Minibinder variants against a Hyphomicrobiales helix-turn-helix protein

The target was a helix-turn-helix protein from Hyphomicrobiales, possibly one domain of a larger protein. Its site was mostly helical, with aromatic and aliphatic side chains lying among arginines and histidines. The structures and changes in binding described here were all predicted, and none was measured.

Target sequence: MSNDNMRNREKKHPHPHPIAIRPQDLADRLGVTRRYVYHLLRHPDTTRRLPAPFKIGRATFWRADEVQEWFDRQAERRLSAWMPS

Starting binder, 79 residues: QKKAAKDYSELQKKFYNTAKDLFRSYLKEENFKSMSEKELKAIAVLFFIIVDSYIEQNASEEGLEEVREKLEERFAKAQ

This is the structural model for those sequences.
């Protein structure tokens, strides 16, 4: 019996309609400035660093899926850091 | 230089403790009691990211009240 869930690794995304997120949109969602978004892109602590963006012409974008994955890693790491040891 | 590094670490703690205390007070409110664990974790991370931005952009003792006000304003409208 094949398990339909086995295909999730590569096609786990519901059909790819990745919404491209611009720097100001990301800043608004996070509640910070656009300047700080660019700081996150180059953050010296690699565990806080945003994923690499891509360009369409001169415009900078992030894939929504990559931002979500980055955000989820912040949740896991940050909550652990609040716990003693 | 060693004293300066210690003072910065203590200021950093104050910023994070401010956010943590506010987050914990929201956990006691009815709107947050019905939220999923995933949603609550997302709110906590947003608190941390906002606090990090204050700390990393030359935060000061005056900034402690500013960050509290920013967090309260940002999330009070969700009610």
């Amino acid at each position: 019996m094949s398990n339909d869930n086995m295909r999730n690794r590569e096609k786990k995304h519901p059909h790819p309609h990745p919404i491209a997120i611009r720097p100001q949109d990301l800043a608004d969602r996070l509640g910070v400035t656009r300047r700080y978004v660019y700081h996150l892109l180059r953050h010296p602590d690699t565990t806080r660093r945003l994923p690499a963006p891509f360009k369409i012409g001169r415009a900078t974008f992030w894939r929504a899926d990559e931002v979500q994955e980055w955000f989820d890693r912040q949740a896991e790491r940050r909550l652990s850091a609040w716990m003693p040891s | 230089q060693k004293k300066a590094a210690k003072d910065y670490s203590e200021l950093q703690k104050k910023f994070y403790n401010t956010a943590k205390d506010l987050f914990r007070s929201y956990l006691k409110e009815e709107n947050f009691k019905s939220m999923s664990e995933k949603e609550l974790k997302a709110i906590a991370v947003l608190f941390f990211i906002i606090v990090d931005s204050y700390i990393e952009q030359n935060a000061s003792e005056e900034g402690l009240e500013e960050v509290r006000e920013k967090l309260e304003e940002r999330f009070a409208k969700a009610q």

The binder initially met the target mainly through helix 3. Its V45, L46 and I49 covered a patch around target L30, W70 and F71, while its D52 paired with target R48 and R78. Binder helix 1 lay against target W82, and helix 4 reached target R29 and G31. Each variant was made from the best design so far, called the parent.

When L46E, E56H and K70G were applied to the binder, predicted binding fell sharply. L46 had rested on target L30 and F71, while K70 only grazed target G31. E56 had hydrogen-bonded to target Y36, H39 and H43 and formed a salt bridge with target R48. The variant had no reliable placement, possibly because it put charge in a nonpolar patch while removing that bridge.

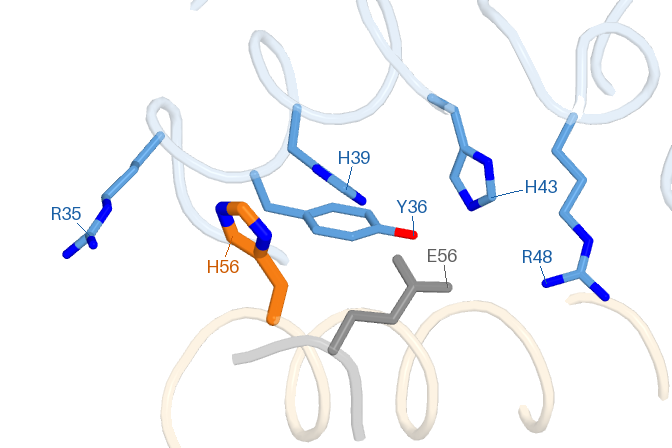
E56H near target Y36, H39, H43 and R48, with the old side chain gray, the new one orange and target residues blue. In every panel, a dashed line is a polar contact in that particular model; the text goes by what most predictions agree on, which may be fewer bonds.

All told, the Y16R and A44S variant was predicted to bind far more weakly. Y16 in helix 1 had brushed target R78, whereas the arginine sat close to both target R48 and R78 and probably repelled them. S44 met target W82, but binder I49 lost its contact with target F71.

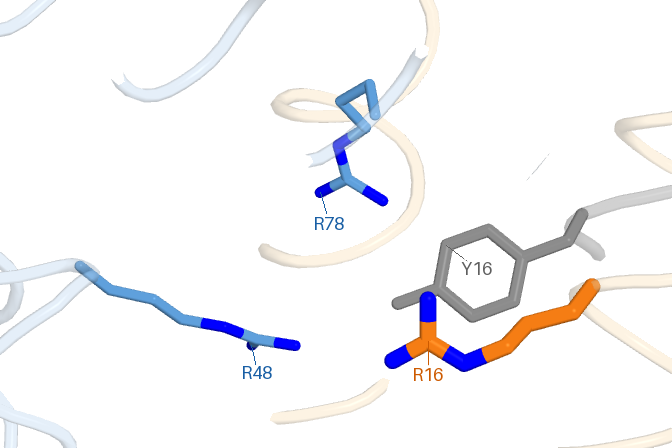
Y16R beside target R48 and R78.

One would expect the F23A and A44L variant to bind more weakly than the parent. Alanine gave up the contact F23 had made with target W82, while L44 reached target L79 and W82 from helix 3. The added leucine may not have made up for the missing ring.

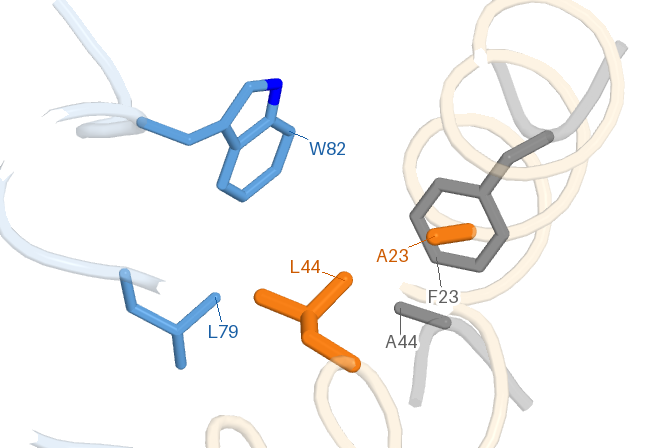
A44L and F23A with target L79 and W82.

In the model, Y16L, V45L and I50M appeared to leave the binder much worse at binding. V45 had fitted against target F71, Q74 and A75, I50 had lain on target G31, and Y16 had made only glancing contact. Longer side chains may have crowded the helix 3 face, though no dependable complex emerged to show it.

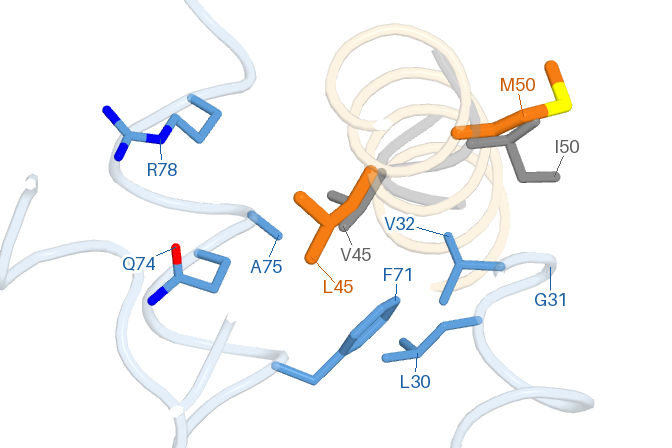
V45L and I50M near target G31, F71, Q74 and A75.

Computed binding after K20V, A42V and F48Y was far weaker. In the parent, K20 touched target W82, A42 touched target F71, and F48 lay against target R78 and W82. The variant's position was uncertain, and the loss could not be assigned to any one replacement.

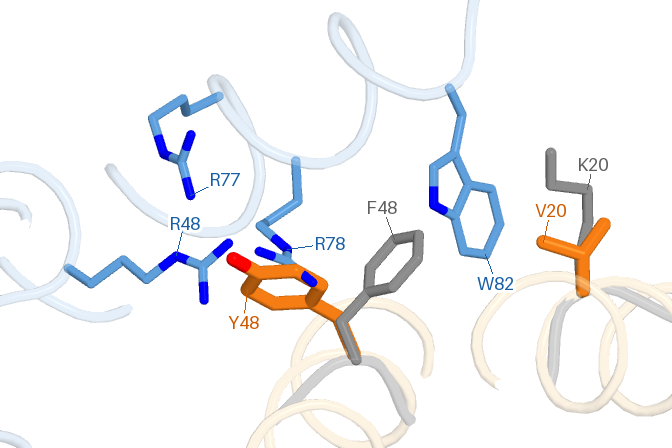
F48Y and K20V, laid onto the parent's pose, near target R78 and W82.

With I49W and K70T applied, modelled binding dropped steeply. I49 had nestled among target L30, W70 and F71, whereas K70 was peripheral. Tryptophan was plausibly too bulky for that space, although its contacts could not be established.

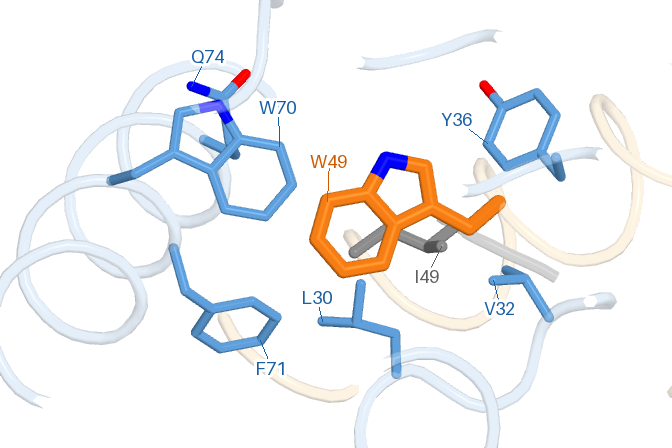
I49W among target L30, W70 and F71.

Overall, the L46Y and S53I variant bound far more weakly in the prediction. Both replacements enlarged helix 3 residues already in contact, L46 with target L30 and F71, and S53 with target V32 and Y36. Crowding could explain why no convincing arrangement was found.

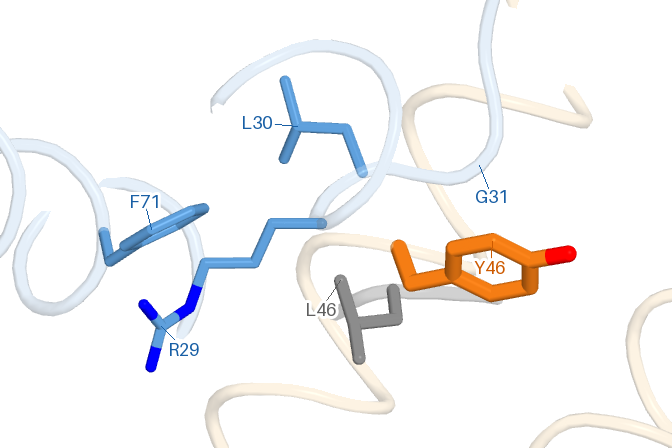
L46Y beside target L30 and F71.

The F23Q, S53D and R74Q variant would be expected to bind much less tightly than the parent. It removed the ring beside target W82, put a charge where serine had met target V32 and Y36, and replaced the arginine that hydrogen-bonded to the backbone of target R29. Without a trustworthy structure, the main cause remained unclear.

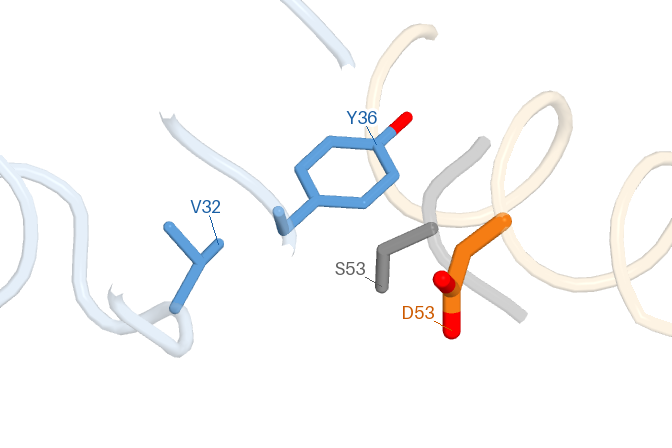
S53D next to target V32 and Y36.

As modelled, K20E and E56L left the binder far worse at binding, with no settled position. K20 had leaned on target W82. Leucine could not reproduce the polar bonds of E56 to target Y36, H39, H43 and R48, which probably contributed.

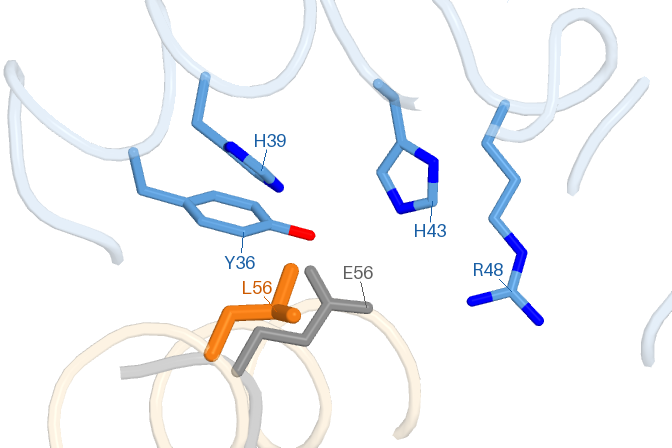
E56L with target Y36, H39, H43 and R48.

Predicted binding after I50R and E56M was much weaker. A long, charged side chain replaced the isoleucine on target G31, and methionine offered no carboxylate to target R48. The new contacts were uncertain, but the result again suggested that the binder's glutamate mattered.

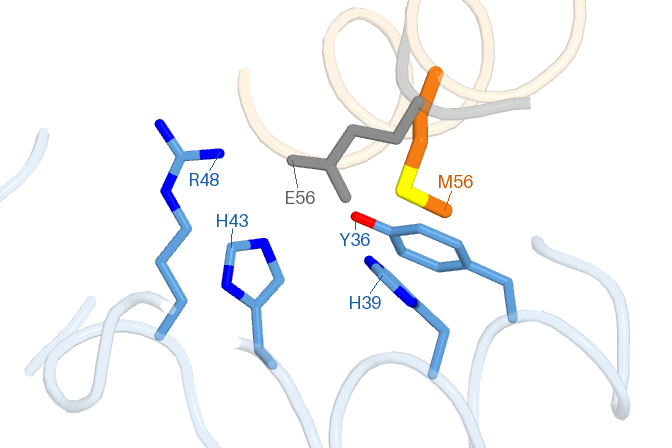
E56M, laid onto the parent's pose, near target Y36, H39, H43 and R48.

When A42D and I49V were applied, predicted binding went up, and this variant became the parent. D42 kept alanine's contact with target F71 and added a hydrogen bond to target Q68, despite the like charge of target D72 nearby. The smaller V49 retained target L30 and W70 but no longer reached F71. Elsewhere, binder R24 gained a hydrogen bond to the backbone of target W82. The new bonds may explain the gain, though neither replacement was tried alone.

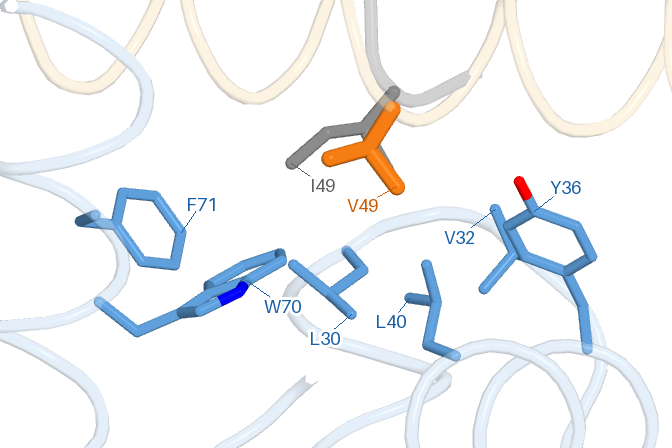
I49V among target L30, W70 and F71.

Taken together, V45E, F48Q and I50T gave a variant predicted to bind far more weakly than the new parent. V45 had faced target F71, Q74 and A75, F48 had covered target R78, L79 and W82, and I50 had met target G31. Making these positions polar probably eroded the hydrophobic face, and the variant could not be placed reliably.

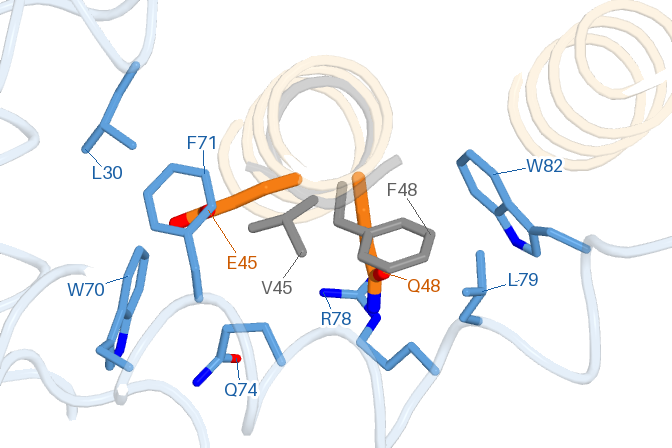
F48Q and V45E, laid onto the parent's pose, near target F71, Q74, R78 and W82.

One would expect A19P, D52S and Q57A to weaken binding greatly. Serine could not keep the salt bridges of D52 to target R48 and R78, and alanine shortened a side chain resting on target Y36. Proline may also have distorted helix 1 where A19 met target W82. No clear bound structure distinguished these possibilities.

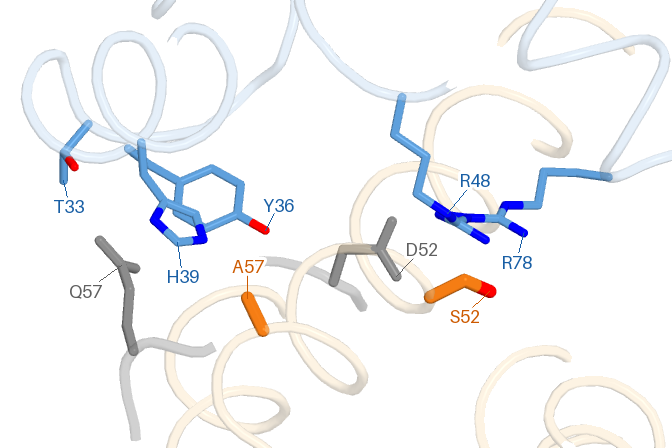
D52S and Q57A with target Y36, R48 and R78.

In the model, K20W, V49A and R74Y appeared to make the binder much worse at binding. Large rings replaced the lysine on target W82 and the arginine bonded to target R29, while alanine may have left a gap beside target L30 and W70. How the variant would sit was unresolved.

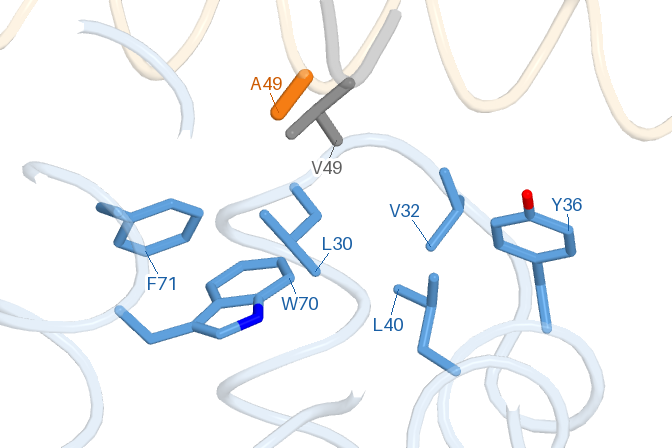
V49A near target L30 and W70.

Computed binding after Y16E, A59P and R74K was stronger, and all three were carried forward. Where tyrosine had only skimmed the target, E16 formed a salt bridge with target R78. Loop position 59 made no lasting contact before or after, and K74 traded the hydrogen bond to target R29 for faint contacts. Binder F48 also gained contact with target Q74. The salt bridge was a plausible cause, consistent with the poor result for the variant carrying Y16R, but it was not isolated.

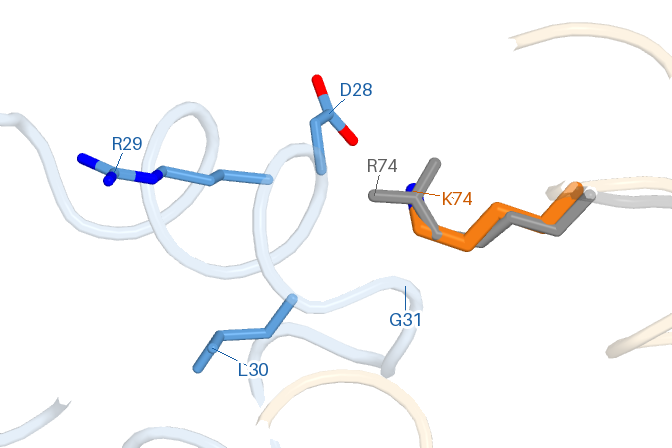
R74K beside target D28, R29, L30 and G31.

With K38Q and I50F applied to that parent, predicted binding went down. Q38 hydrogen-bonded to target D72, whereas K38 had bonded to target Q68. F50 still lay on target G31, but binder K70 lost its packing and backbone hydrogen bond there, perhaps displaced by the ring. Binder R24 also lost its bond to the backbone of target M83, although binder L40 gained contact with that residue.

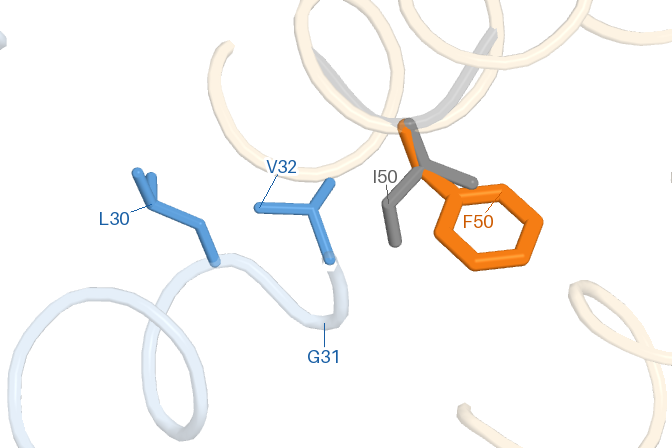
I50F next to target L30, G31 and V32.

The best design overall carried Y16E, A42D, I49V, A59P and R74K. It was predicted to bind far better than the starting binder, and its interface was modelled with confidence.

Final sequence: QKKAAKDYSELQKKFENTAKDLFRSYLKEENFKSMSEKELKDIAVLFFVIVDSYIEQNPSEEGLEEVREKLEEKFAKAQ

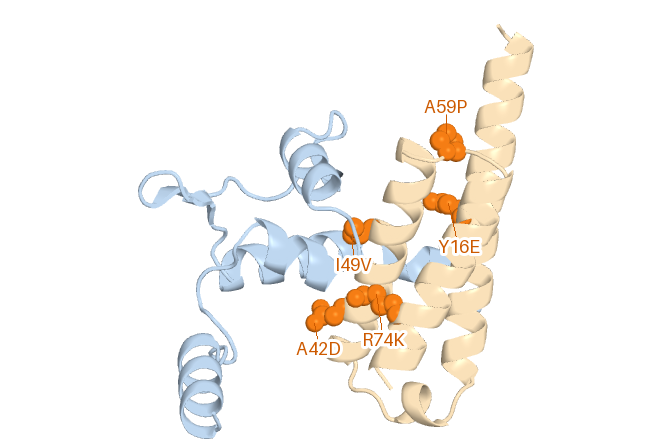
The whole final complex, with the target pale blue, the binder pale orange and side chains that differ from the start as orange spheres.

The predictions favored a binder whose helix 3 presented moderately sized hydrophobic side chains, V45, L46, V49 and I50, to the surface around target L30, G31, W70 and F71, with binder F23 and F48 against target L79 and W82. They favored acidic residues at binder positions 16, 52 and 56, facing target R48 and R78, with E56 also bonding to target Y36, H39 and H43. Further hydrogen bonds ran from binder K38 and D42 to target Q68, and from binder R24 and K70 to the target backbone.

Variants fared worse in the predictions when they enlarged the central hydrophobic residues or made them polar, removed binder F23, D52 or E56, or put positive charge beside target R48 and R78. Because every variant combined replacements, these preferences for individual positions remained inferences.